# Shaping a minibinder for a helix-turn-helix regulator

The target is a helix-turn-helix transcriptional regulator from Thalassomonas, or possibly one domain of it: MDGRMLLNSKNLKKLRKIKGLSQEKLAQECKDHRIQLSIASIKRAETGKQVLYRTAAALASYYQVSIDEICSQPG

The starting design is a 73-residue minibinder: QSQIEILYNPISSVYLYFAENGLITREVIQITDQAEEIMAQADESGDSEEEQQLEQQLKKLLKKMKKLRKQHQ

In silico complex, binder last:
Amino acid sequence: MDGRMLLNSKNLKKLRKIKGLSQEKLAQECKDHRIQLSIASIKRAETGKQVLYRTAAALASYYQVSIDEICSQPG
Amino acid sequence: QSQIEILYNPISSVYLYFAENGLITREVIQITDQAEEIMAQADESGDSEEEQQLEQQLKKLLKKMKKLRKQHQ
């Protein structure tokens, strides 16, 4: 296990668009909720790059969904 | 691009060690945030000289992560 996972970038973009947020605003919203999530991590998650489990957990926490709901297919 | 990911892989593996042991400290967060920033810059880079600089930065971060892990073992 390498501490990284692939998230569903389409689902993440949809969740962000539903809230009407830019990637920069999402990072600020996470900071306001005391969720550690950088804009670099958001950008990578939404462009189909592998991200740390911490990034997946942060996104799931902010969007109030399970990691399974934003996880890509098992590879 | 692929060299950058080869260097990033062990950083994420050491991060997993800290996560599994409940040792996600401010220092671990700062190092992994810096690594993610480097990866984001590499994703948009088309210049081999810049990519070599980013590789060296990742190597430094990997050394820091391994040193931190050794201190906690």

The site spans the target's N-terminal loop (Met1 to Arg4) and a surface running from Gln36 to Thr55, where basic side chains accompany the nonpolar Val51 and Leu52. Binder helix 1 meets the loop and target residues 52 to 54, while helix 2 offers acidic groups to target Lys43, Arg44 and Arg54. The structures and binding effects described here, however plausible, are computed rather than measured.

## S12G+S13L+R26Q

Binder Ser12 hydrogen-bonds to the backbone of target Asp2 and rests against Arg4. Binder Ser13 grazes that aspartate, and binder Arg26 has no lasting partner. Would ordering this mutant give me a better predicted binder than the starting design?

Yes, a far better one, and all three replacements are carried forward. Leu13 lies against target Met1, Asp2 and Gly3, while Gly12 and Gln26 make only glancing contact. Binder Tyr8 gains target Val51 and Leu52, and binder Asn9 shifts its hydrogen bond from target Arg4 to the Gly3 backbone. Helix 1 probably sits more snugly, though the credit cannot yet be divided.

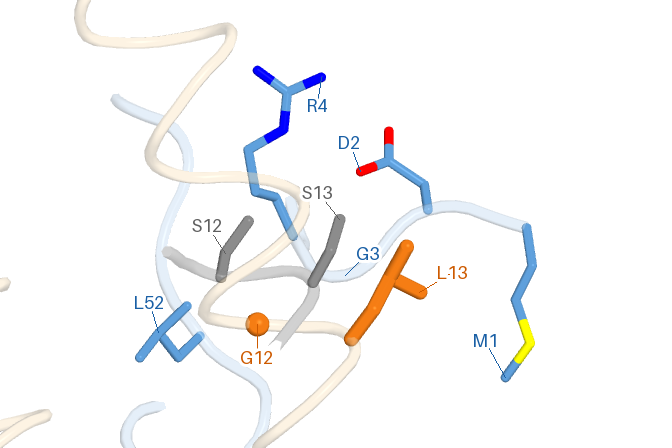
S12G and S13L near target Met1 to Arg4 and Leu52, with old side chains gray, new ones orange and target residues blue. Here and below, any dashes link polar atoms that lie close in one sampled model; only those that persist from model to model count as bonds in the text.

## E5D+L13D+D43S

Binder Glu5 forms salt bridges with target Arg4 and Arg44, binder Leu13 covers the N-terminal loop, and binder Asp43 pairs with target Arg44. Is this mutant predicted to bind more poorly than the best design so far?

Yes, much more poorly, and no reliable binding geometry emerges. Disrupted charge pairing and lost nonpolar contact may both contribute.

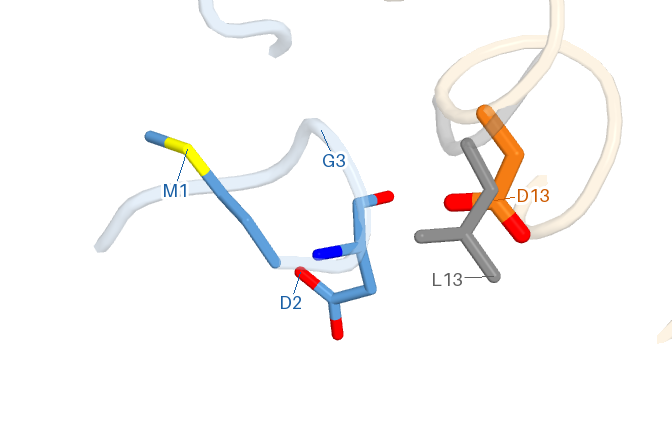
L13D beside target Met1, Asp2 and Gly3.

## E37W

Binder Glu37, on helix 2, only brushes target Ala40. Would this mutant be expected to bind better or worse than the best design so far?

Worse. Tryptophan makes the same marginal contact, so the contacts do not explain the decline.

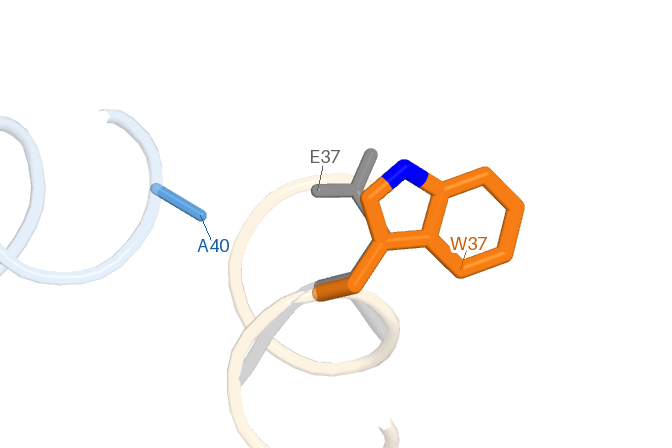
E37W beside target Ala40.

## L13S

Binder Leu13 rests on target Met1, Asp2 and Gly3. How would you describe the predicted impact of restoring serine?

Strongly negative, most likely. Serine merely skims target Asp2 and Gly3, and binder Asn9 switches back from target Gly3 to Arg4. This lone replacement shows that Leu13 matters, probably because its nonpolar bulk covers the loop.

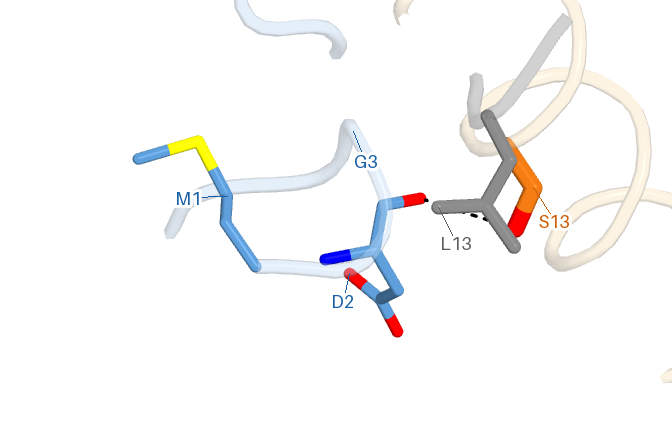
L13S beside target Met1, Asp2 and Gly3.

## L13I+T32N

Binder Leu13 covers the target's first residues, while binder Thr32 touches target Leu52 and hydrogen-bonds to Arg54. Would ordering this mutant give me a better predicted binder than I have now?

No, an equivalent one, and it is not kept. Ile13 retains only target Met1, and Asn32 leans on target Leu52 and Arg54. Binder Tyr8 gains hydrogen bonds to target Arg44 and the Gln50 and Leu52 backbones, perhaps offsetting losses elsewhere.

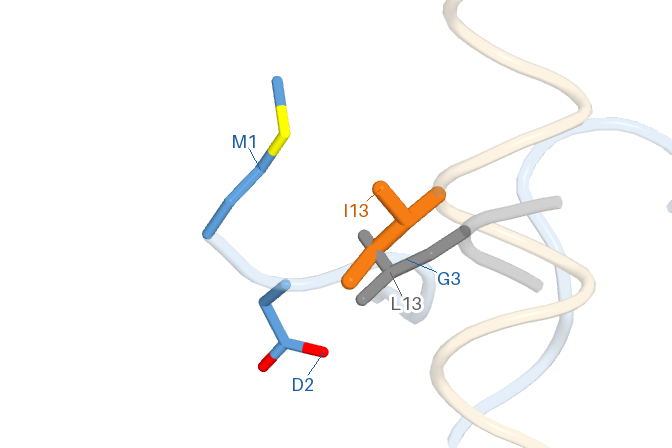
L13I beside target Met1, Asp2 and Gly3.

## Q56K

Binder Gln56, on helix 3, makes no persistent contact with the target. Is this mutant a poorer predicted binder than the best design so far?

No, an equivalent one. Lysine finds no partner either, which probably explains the indifference, and Gln56 stays.

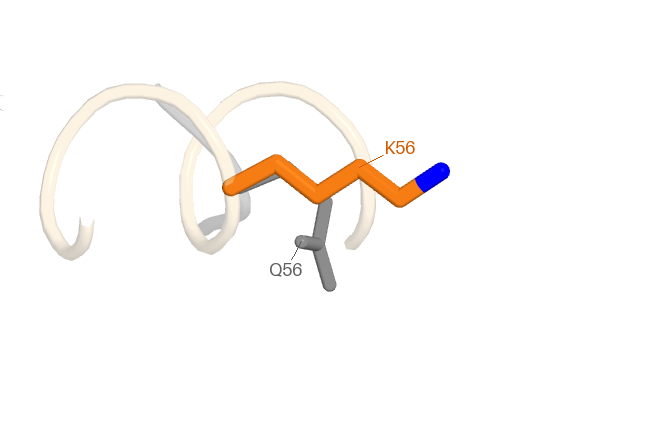
Q56K, with no target residue near enough to draw.

## Y8N+I29T+E36K

Binder Tyr8 lies against target Arg4, Val51 and Leu52. Binder Ile29 touches target Gln36, and binder Glu36 hydrogen-bonds to target Ser41 and touches Leu52. Should we expect better or worse binding than from the best design so far?

Far worse, with no dependable placement on the target. Smaller side chains may sacrifice packing, and lysine brings positive charge to an already basic surface.

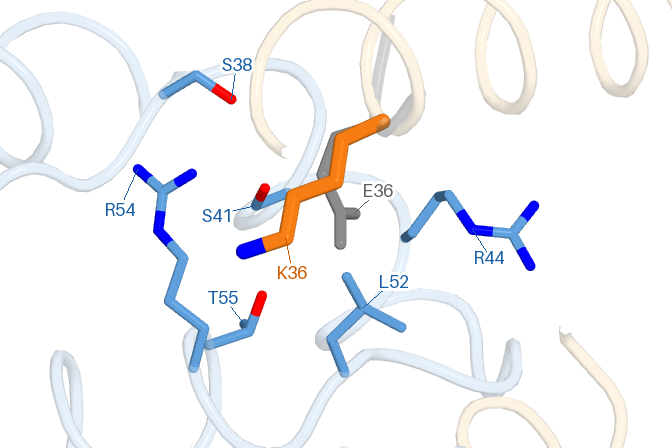
E36K laid onto the earlier design's pose, near target Ser38, Ser41, Arg44, Leu52, Arg54 and Thr55.

## D33L

Binder Asp33, on helix 2, forms a salt bridge with target Arg54. What impact is this replacement predicted to have on binding?

Negligible, most likely, so Asp33 stays. Leucine settles against target Gln36 and Arg54, and binder Gln26 gains a hydrogen bond to target Gln36. These gains may compensate for the missing salt bridge.

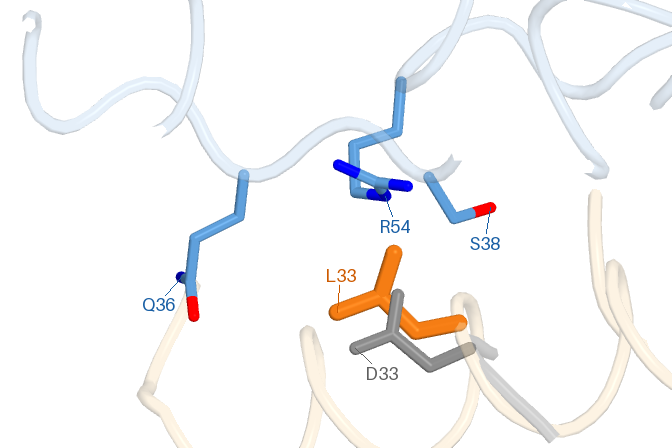
D33L near target Gln36, Ser38 and Arg54.

## L13V+I29E+E37D

Binder Leu13 covers the N-terminal loop, binder Ile29 meets target Gln36 and bonds through its backbone to Arg54, and binder Glu37 grazes target Ala40. Would ordering this mutant give me a better predicted binder?

No, a worse one. Val13 reaches only target Met1, Glu29 forms a salt bridge with target Arg54, and Asp37 has no regular partner. Binder Thr32 loses its contact with target Leu52 and its hydrogen bond to Arg54. The new charge pair apparently cannot repay these losses.

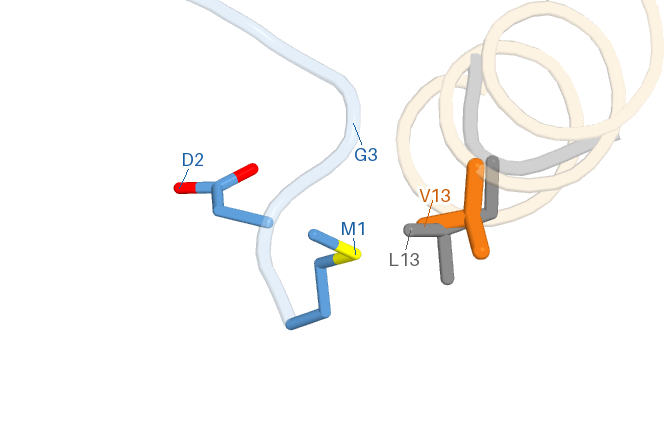
L13V beside target Met1, Asp2 and Gly3.

## L16E+I29V+E36K

Binder Leu16 rests on target Tyr53, binder Ile29 on target Gln36, and binder Glu36 engages target Ser41 and Leu52. Is this mutant a poorer predicted binder than the best design so far?

Yes, far poorer, and its position on the target is uncertain. Lys36 again accompanies a large loss, which suggests charge repulsion, but placing glutamate against the tyrosine ring could also be costly.

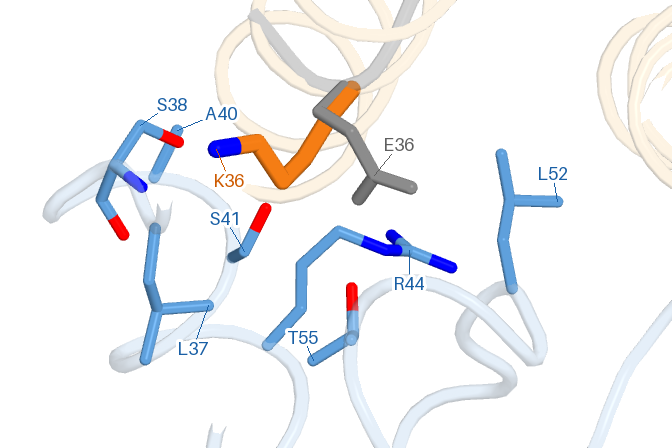
E36K laid onto the earlier design's pose, near target residues including Ser41, Arg44, Leu52 and Thr55.

## Y8M+T32V

Binder Tyr8 spans target Arg4, Val51 and Leu52, while binder Thr32 touches target Leu52 and hydrogen-bonds to Arg54. Would the modelled binding be better or worse than that of the best design so far?

Worse. Met8 misses target Val51, and Val32 only leans on target Arg54. Binder Glu5 loses its salt bridge to target Arg4, although binder Asp43 gains one to target Lys49. Losing the ring at 8, the hydroxyl at 32, or both may be responsible.

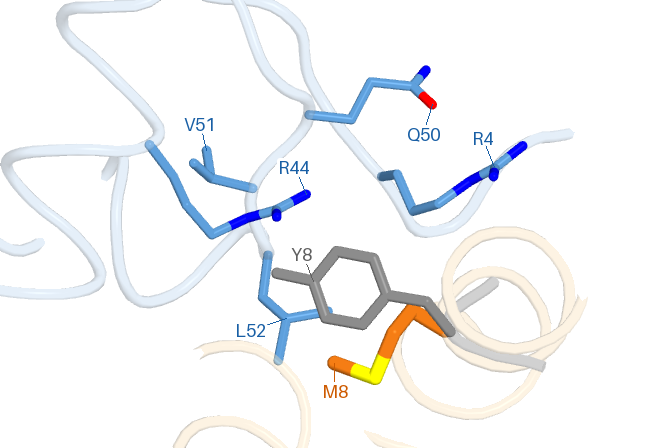
Y8M near target Arg4, Arg44, Gln50, Val51 and Leu52.

## E44D

Binder Glu44, on helix 2, has no stable target contact in the best design so far. How would you describe the expected impact of shortening it?

Negligible, most likely, and Glu44 stays. Aspartate forms a salt bridge with target Lys43, but competition from water may leave that pair worth little.

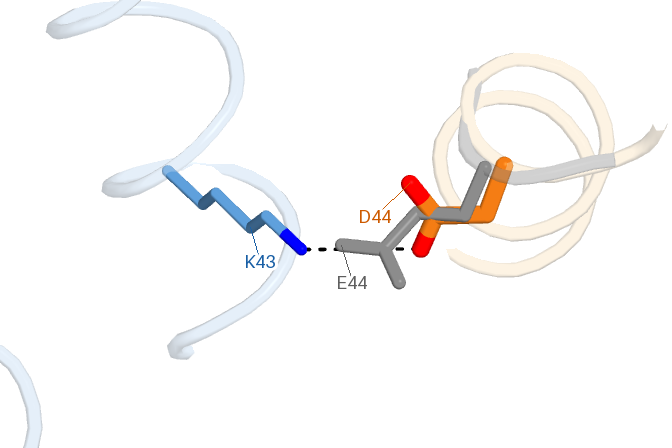
E44D beside target Lys43.

## Y8F+Q30D

Binder Tyr8 sits against target Arg4, Val51 and Leu52, while binder Gln30, on helix 2, lacks a consistent partner. Would ordering this mutant give me a better predicted binder than I have now?

Yes, a better one, and both replacements are carried forward. Phe8 keeps the ring's contacts, and Asp30 brushes target Gln36. Hydrogen bonds appear from binder Gln26 to target Gln36 and from binder Glu36 to the target's Leu52 backbone. A less polar ring may suit the nonpolar patch, and extra negative charge the basic site, but neither effect is isolated.

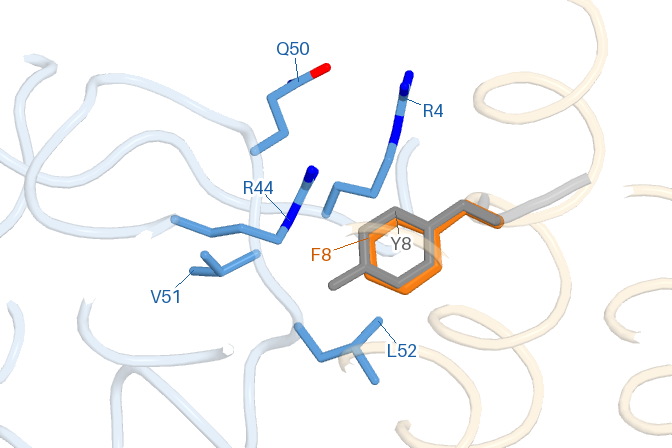
Y8F near target Arg4, Arg44, Gln50, Val51 and Leu52.

## E5P+F8Y+E36S

Binder Glu5 pairs with target Arg4 and Arg44, and binder Phe8 covers target Arg4, Val51 and Leu52. Binder Glu36 hydrogen-bonds to target Ser41, Thr55 and the Leu52 backbone. Is this mutant predicted to bind more poorly than the best design so far?

Yes, much more poorly, with no trustworthy bound arrangement. Tyr8 is tolerated in earlier designs, so suspicion falls on the missing glutamates and on proline's tendency to disturb helices.

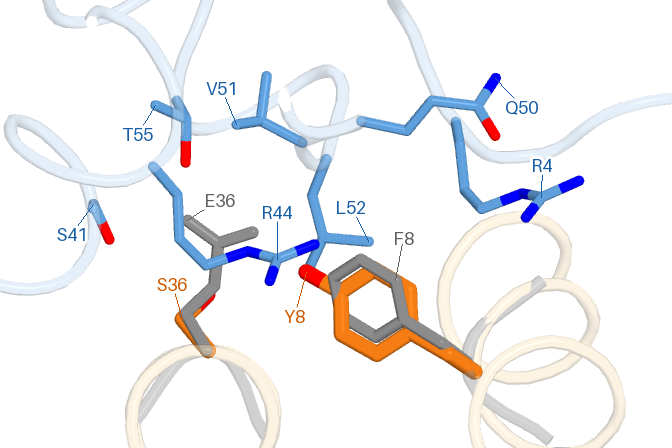
F8Y and E36S laid onto the earlier design's pose, near target residues including Arg4, Ser41, Val51, Leu52 and Thr55.

## P10R

Binder Pro10 lies in helix 1 without any sustained target contact. Would this mutant be expected to bind better or worse than the best design so far?

Better, and Arg10 is carried forward. It has no steady partner either, and binder Glu5 and Met39 lose polar links to target Arg44, so the contacts do not explain the gain. Removing proline may stabilize the helix.

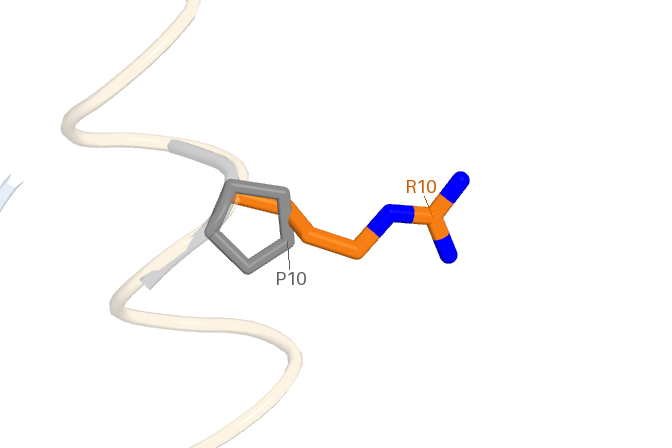
P10R, with no target residue near enough to draw.

## Y15F

Binder Tyr15, on helix 1, lies against target Tyr53 and Arg54. How would you describe the predicted impact of removing its hydroxyl?

Negligible, most likely, so Tyr15 stays. Phenylalanine keeps the same contacts, suggesting that the ring does the work.

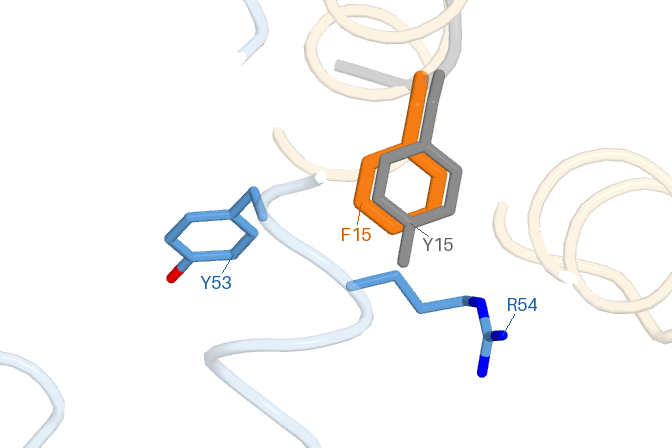
Y15F beside target Tyr53 and Arg54.

## What this target wants

The best design overall carries Y8F+P10R+S12G+S13L+R26Q+Q30D and is predicted to bind far better than the start, with a confidently modelled interface: QSQIEILFNRIGLVYLYFAENGLITQEVIDITDQAEEIMAQADESGDSEEEQQLEQQLKKLLKKMKKLRKQHQ

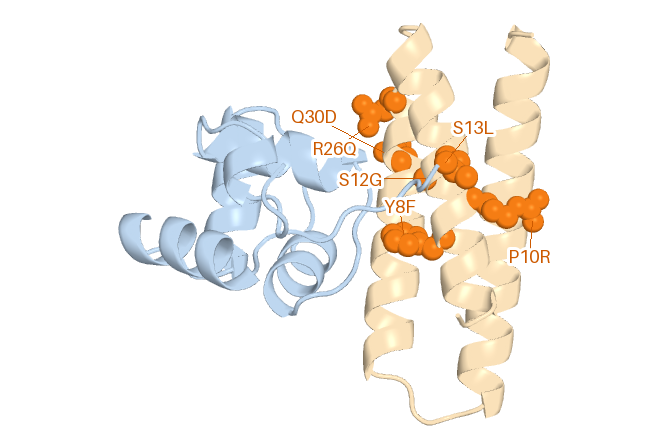
The final complex, with the target pale blue, the binder pale orange and side chains that differ from the start as orange spheres.

On binder helix 1, the predictions favor a substantial nonpolar side chain at 13, such as leucine, against the target's N-terminal loop, and an aromatic ring at 8 over target Arg4, Val51 and Leu52. Binder Leu16 and a ring at 15 cover target Tyr53, and arginine is preferred to proline at 10.

On helix 2, they favor a largely acidic face. Binder Glu36 bonds to target Thr55 and the Leu52 backbone, binder Asp43 pairs with target Arg44, and binder Gln26 and Asp30 meet target Gln36. Binder Thr32 and Asp33 hold target Arg54, though leucine serves about as well at 33.

The predictions argue against serine at binder position 13 and tryptophan at 37. They also caution against acids at 13 or 16 and against replacing binder Glu5 or Glu36, although that evidence comes only from combined replacements. An added salt bridge does not by itself ensure better predicted binding.